User: The target is Carboxymuconolactone decarboxylase-like domain-containing protein.

Target sequence: MARIPLIEQRNQVEPGGEAAFDLIAESRGKVLGPFAALLHSPELAGRTAHLGAYIRFESGLSGEIRELAILTVARQMDCRYEWAMHVPLARKAGVREEAIIAIRAHRAPAGLTDDEAQIVGYVSQLLASHRVDEETYRALEARLGLRALVELTATAGYYGMIACTLNAFDVMPGPADERLPV

Starting antibody Fv: VH: EVQLVESGGGLVKPGGSLRLSCAASGFLFEYYPMNWVRQAPGKGLEWVSSIRVFSGSSYYPDSLKGRFTISRDSAKNSLYLQMNSLRADDTAVYYCARPMMVETPELILAPKYWGQGTLVTVSS VL: QPVLTQPPSVSGAPGQRITISCTGSSSILGAGNFVHWYQQLPGTAPKLLIYGNDKRPSGVPDRFSGSKSGTSASLAITGLQAEDEADYYCQSSHGKHGLILTFGTGTKVTVL

In silico complex, binder last:
């Protein structure tokens, strides 16, 4: 049970928030998850959806790198909803099943390729110890370039904010969704 | 309610210029890509231009590059098409369109909302 | 410009099923590209009937259906009605970010 009412229908949003609801409903088919919570603040929800669209569809990160980063955030934040929604997306983006298993089980870097371990390690260090060591930083800057490294960092922060929203308001995945042990 | 209203069409001589406008309302204009599509009298639909959500990067068929420029002004909720060096075969009704954006594993952009169109006639 | 080819016309009696084909190159209709379908009544802007190959927007009757296989797409209209008499266009969204559009040649549907 979520801690707050979830705004899943247009008539539930405050007056003047309808355009933000429509933006999210059109793009997702339904308003669910973090946006059902965020729509208590419609301008925030719209801006969050806009930034999310850049990260998911407009940035220069490959889908594989982006989804590795998102799964790492979900694991680090113990966010069951974010994990459940992004495991299928990660598979479609080409993330190896072995990598998903390793991240889920807290076994990283074991079971990861060197390239996967750089991404997972970068995001894990940033979220857990709030600094990235010199070796990991230099490797990713050389591999990705500065623009993509900034976008990777922002992706981790963005999904951290989404995870905070989901966790703070107890937004949970369905019983048939991918499980994340916490 | 999403509304798109084109204006600026009219009669122009070959080699001339026109600027079309599209006034948008009822949605968060700055969050959507936009399209121009034209239809010559008695003919089919033809893509003219698209503009991205974020950077304002624009796209054109090779045959129109250099003559037509799409732009937007988010403060005025308006989309524009600057048309230069016009030819008789540019005679058409010009529509602006806003796609629906559907987030699946991939982003689906399908032009869904269309204005009424504005007629451009290029004739001596 | 790239071409999506449709039959110029299709006709049917009320109650019949008709289909409209849409074919093109793999760069336009290949895997990863989405096909949309439009109905256009005389003197009006196009109306979206099908998006993303096979999905119906809200308010479109379920007698309209779409499919895509290989480099071919198809719109089916079942239970043909007099008001279905219109022009129909397929459209591919392709290229980087799906912002390059190609429209089909158009099909006039006549209801007998």

Model: All structures and binding outcomes here are computer predictions, not measurements.

User: The first step is heavy S58->T/M101->R/L107->R, numbering each chain sequentially. S58 has no stable target contact, M101 makes backbone hydrogen bonds to target E26 and S27, and L107 rests against target F57. Would this be a gain or a loss for binding?

Model: A large predicted loss, with no reliable pose. Placing a charge against the hydrophobic ring of target F57 may be costly, but the mutations' effects cannot be separated. The starting design remains the reference.

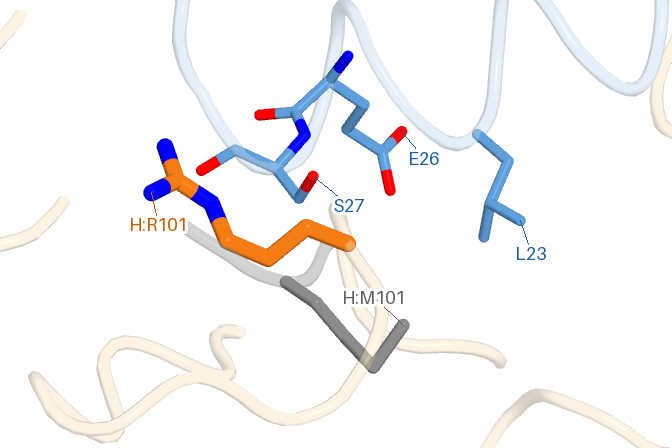
Heavy M101->R overlaid on the earlier pose, with the old side chain gray, the new one orange, and target L23, E26 and S27 blue. Here and below, any dashes link polar atoms that lie close in one sampled model; some don't hold up in repeat predictions, and the text doesn't count them.

User: In heavy P99->I/M100->I/M101->R, the old P99 grazes target E26, M100 lies against it, and M101 hydrogen-bonds to target E26 and S27. Does this variant bind less well than the reference?

Model: No, it is predicted to bind better and becomes the reference. Heavy I99 has no lasting contact, I100 still meets target E26, and R101 forms a salt bridge with target E58. That charge pair plausibly helps, though the isoleucines may contribute. R101 also appears in the previous step, so its company evidently matters.

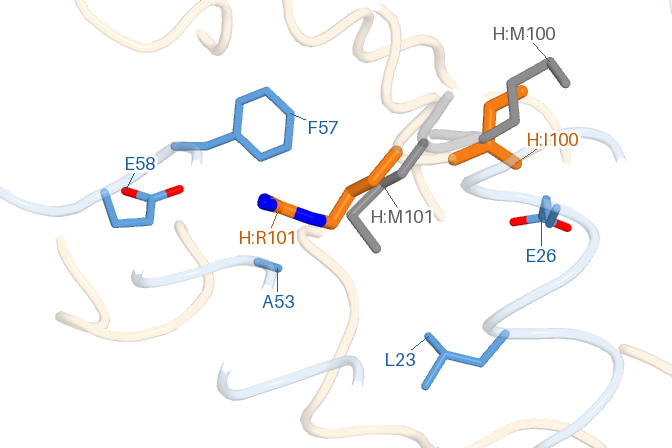
Heavy M100->I/M101->R with target L23, E26, A53, F57 and E58.

User: Next is heavy F27->V/R52->L/E103->D. F27 brushes target A19, and R52 pairs with target E58. E103 forms salt bridges with target R28 and R56, shares a backbone hydrogen bond with S27, and packs against S27 and F57. Is binding diminished?

Model: Yes, predicted binding is greatly diminished, and no dependable pose emerges. Leucine cannot make a salt bridge, and the shorter aspartate may not reach both arginines. Either could contribute.

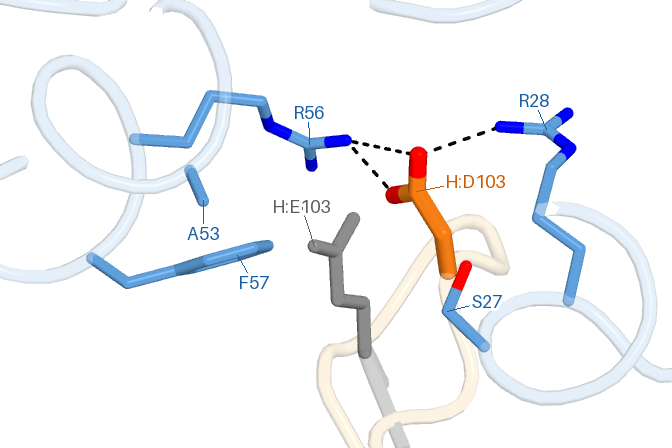
Heavy E103->D with target S27, R28, R56 and F57.

User: Light K55->E changes a CDR-L2 residue with no consistent target contact. Is this variant a poorer binder than the reference?

Model: Yes, a far poorer one in the prediction, with its placement uncertain. The mutation reverses a charge, but the contacts do not explain the loss.

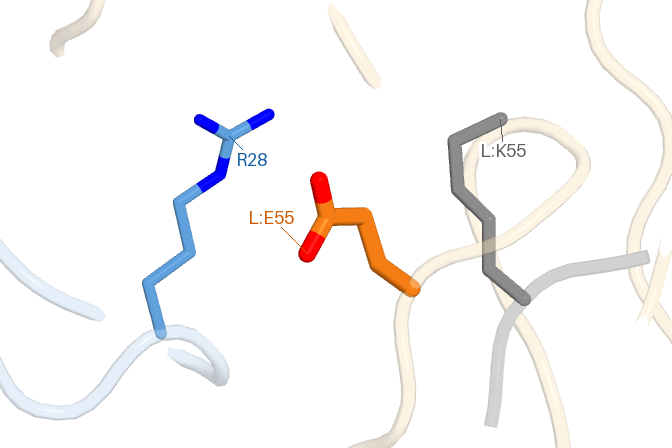
Light K55->E with target R28.

User: Consider heavy L28->I/Y31->E/F54->N. L28 touches target A19, A20 and L23; Y31 touches target L23 and H50; F54 sits against target H50, A53, Y54 and E58. Would that be a gain or a loss?

Model: A large computed loss, without a trustworthy pose. Exchanging two aromatic rings for smaller polar groups probably removes packing against the target's helices, though no single mutation can be blamed.

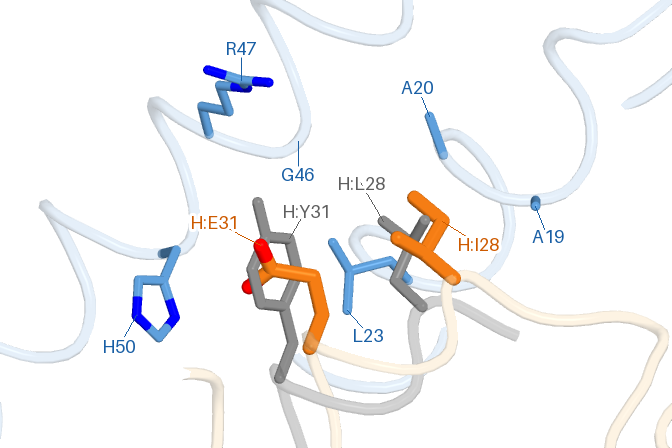
Heavy L28->I/Y31->E with target A19, A20, L23 and H50.

User: In heavy L28->K/E103->Q/P105->M, L28 starts against target A19, A20 and L23, E103 bridges target R28 and R56, and P105 leans on target K92. Does the variant bind less well than the reference?

Model: Yes, it is expected to bind far less well, and its pose is unresolved. Lysine brings charge to a hydrophobic patch, while glutamine lacks the charge that complements the arginines. Both are plausible costs.

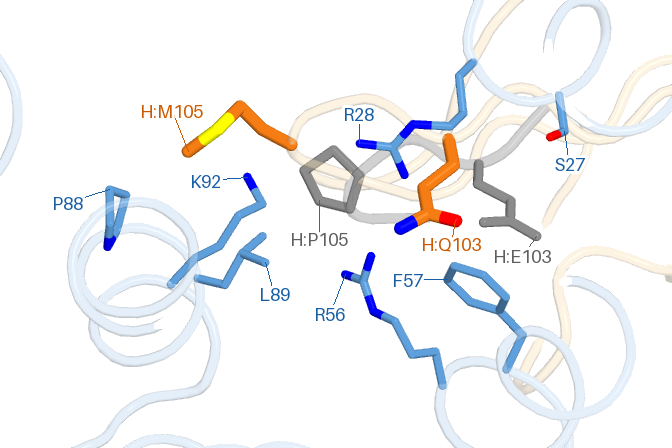
Heavy E103->Q/P105->M with target R28, R56, F57 and K92.

User: Heavy Y31->Q replaces the CDR-H1 ring lying against target L23 and H50. Is binding diminished?

Model: Yes, modelled binding is diminished, so the tyrosine stays. Glutamine still reaches both target residues, which suggests that a broad aromatic face fits this surface better than a flexible amide.

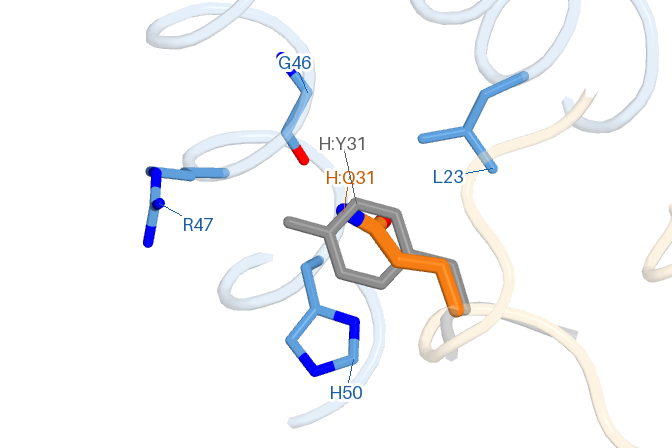
Heavy Y31->Q with target L23, G46, R47 and H50.

User: Heavy M34->F alters a CDR-H1 residue that has no persistent contact with the target. Is this a poorer binder than the reference?

Model: No, it is a better predicted binder, and F34 is carried forward in the new reference. It makes no stable target contact either, so contacts do not account for the gain. The ring might support the binding loops from within the antibody.

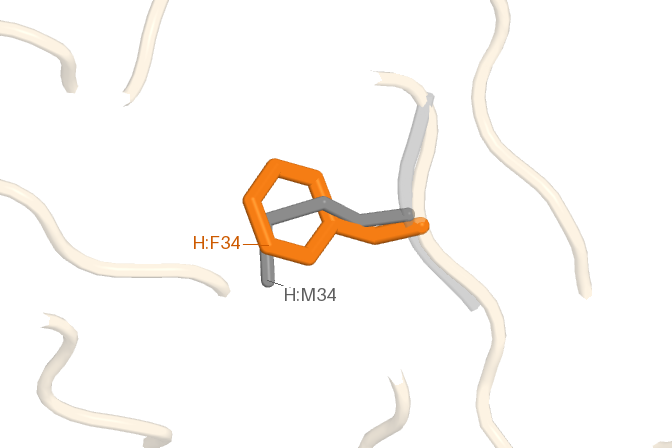
Heavy M34->F, with no target residue near enough to draw.

User: Heavy F27 only skims target A19. Would heavy F27->W be a gain or a loss for binding?

Model: A large loss is predicted. W27 spreads over target A19, A20, L23, E43 and G46. Heavy L28 leaves target A19 and A20 for L23, and heavy Y113 gains a hydrogen bond to target E26. Despite the added contacts, the bulky ring seems to disturb a more favorable arrangement.

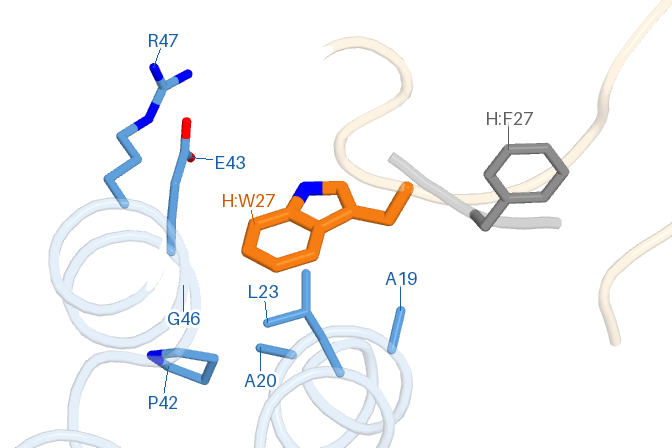
Heavy F27->W, with the old binder overlaid on the new pose, beside target A19, A20, L23, E43 and G46.

User: Take heavy R52->K/R101->Q/E106->K. Both arginines form salt bridges with target E58, and E106 lightly touches target F57. Does this variant bind less well than the reference?

Model: Yes, less well, as modelled. Heavy K52 keeps its bridge, K106 still grazes target F57, and heavy E103 gains packing against target R28. Heavy Q101, however, only brushes target E26 and S27. Its lost salt bridge is a likely cause, though this step does not isolate it.

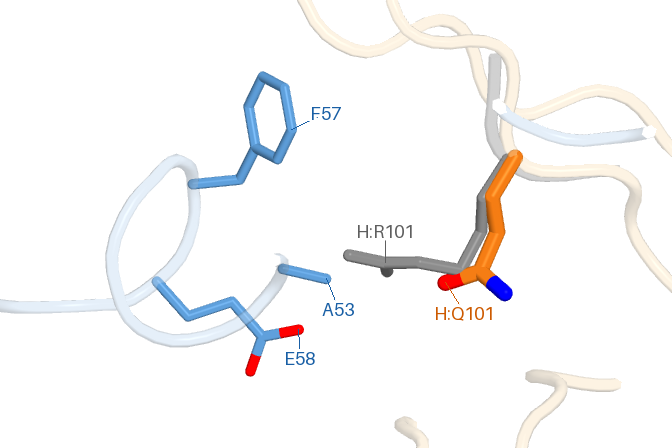
Heavy R101->Q with target A53, F57 and E58.

User: In heavy F54->I/R101->Y/P111->L, F54 initially covers target H50, A53, Y54 and E58, R101 pairs with target E58, and P111 has no regular target contact. Is binding diminished?

Model: Yes, sharply so in the prediction, which offers no reliable pose. Losing the flat CDR-H2 ring and the positive charge could both hurt, and replacing proline may reshape CDR-H3.

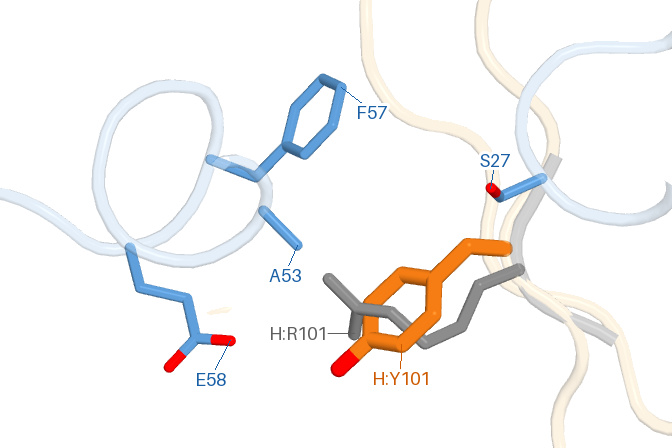
Heavy R101->Y with target S27, A53, F57 and E58.

User: What about heavy I100->S/V102->I/E103->Q? I100 rests on target E26, V102 skims target E26 and S27, and E103 bridges target R28 and R56. Is this a poorer binder than the reference?

Model: Yes, a much poorer predicted binder. Heavy S100 keeps its packing and adds a hydrogen bond to target E26, while I102 remains marginal. Heavy Q103 still meets target S27, R28 and F57, but trades the salt bridges for a hydrogen bond to R56. Heavy F54 also loses contact with target A53, Y54 and E58. The missing charge and packing probably outweigh the new hydrogen bonds.

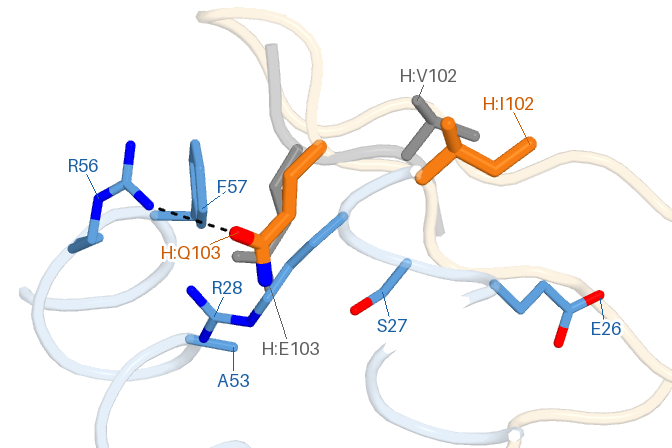
Heavy V102->I/E103->Q with target E26, S27, R28, R56 and F57.

User: Heavy R101 pairs with target E58. Would heavy R101->L alone be a gain or a loss?

Model: A large loss in computed binding. Leucine makes only glancing contact with target E26 and S27, and the salt bridge is gone. This isolates the position and supports the inference that its charge pairing matters.

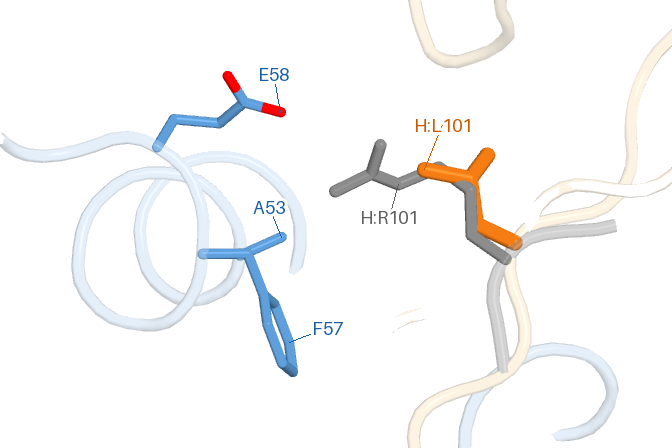
Heavy R101->L with target A53, F57 and E58.

User: Heavy E103->S replaces the glutamate that bridges target R28 and R56 and lies against S27 and F57. Is binding diminished?

Model: Yes, it is predicted to be greatly diminished. Serine keeps the backbone bond to target S27, touches F57 and hydrogen-bonds to R56, but forms neither salt bridge. A small neutral group apparently cannot replace the carboxylate.

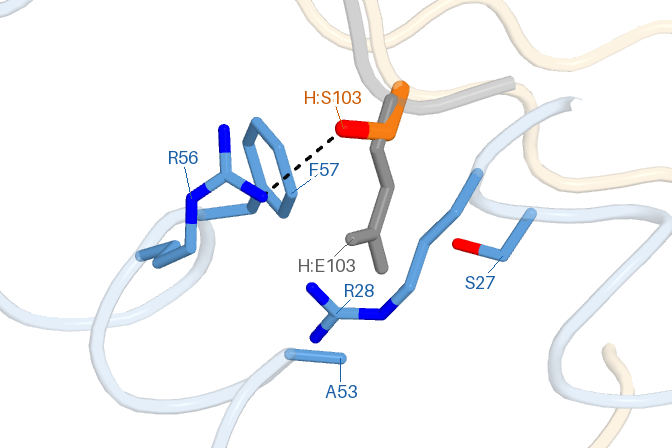
Heavy E103->S with target S27, R28, R56 and F57.

User: Which design is best overall?

Model: The one carrying heavy M34->F/P99->I/M100->I/M101->R. It is predicted to bind far better than the start, with a confidently modelled interface.

Its sequence: VH: EVQLVESGGGLVKPGGSLRLSCAASGFLFEYYPFNWVRQAPGKGLEWVSSIRVFSGSSYYPDSLKGRFTISRDSAKNSLYLQMNSLRADDTAVYYCARIIRVETPELILAPKYWGQGTLVTVSS VL: QPVLTQPPSVSGAPGQRITISCTGSSSILGAGNFVHWYQQLPGTAPKLLIYGNDKRPSGVPDRFSGSKSGTSASLAITGLQAEDEADYYCQSSHGKHGLILTFGTGTKVTVL

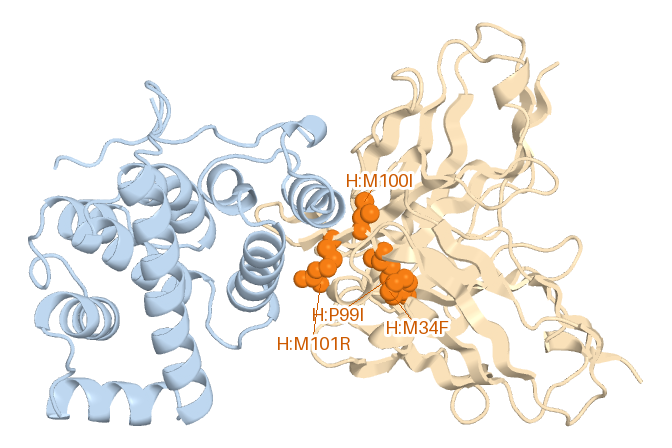
The whole final complex, with the target pale blue, the binder pale orange, and side chains that differ from the start as orange spheres.

User: What does this target want from a binder?

Model: The predictions favor complementary charges flanked by hydrophobic packing. Single mutations support arginine at heavy 101, facing target E58, glutamate at heavy 103, facing target R28 and R56, and tyrosine at heavy 31, against target L23 and H50.

The best design also pairs heavy R52 with target E58 and heavy R98 with target E26. It sets heavy L28 against target A19 and A20, the heavy F54 ring against the target helix bearing H50 and Y54, and heavy L107 against target F57. These preferences are less certain, since none is tested alone.

Away from direct contacts, the predictions favor heavy F34 and light K55. They argue against neutralizing heavy 101 or 103, replacing the interface's aromatic rings with polar groups, or enlarging heavy F27 to tryptophan.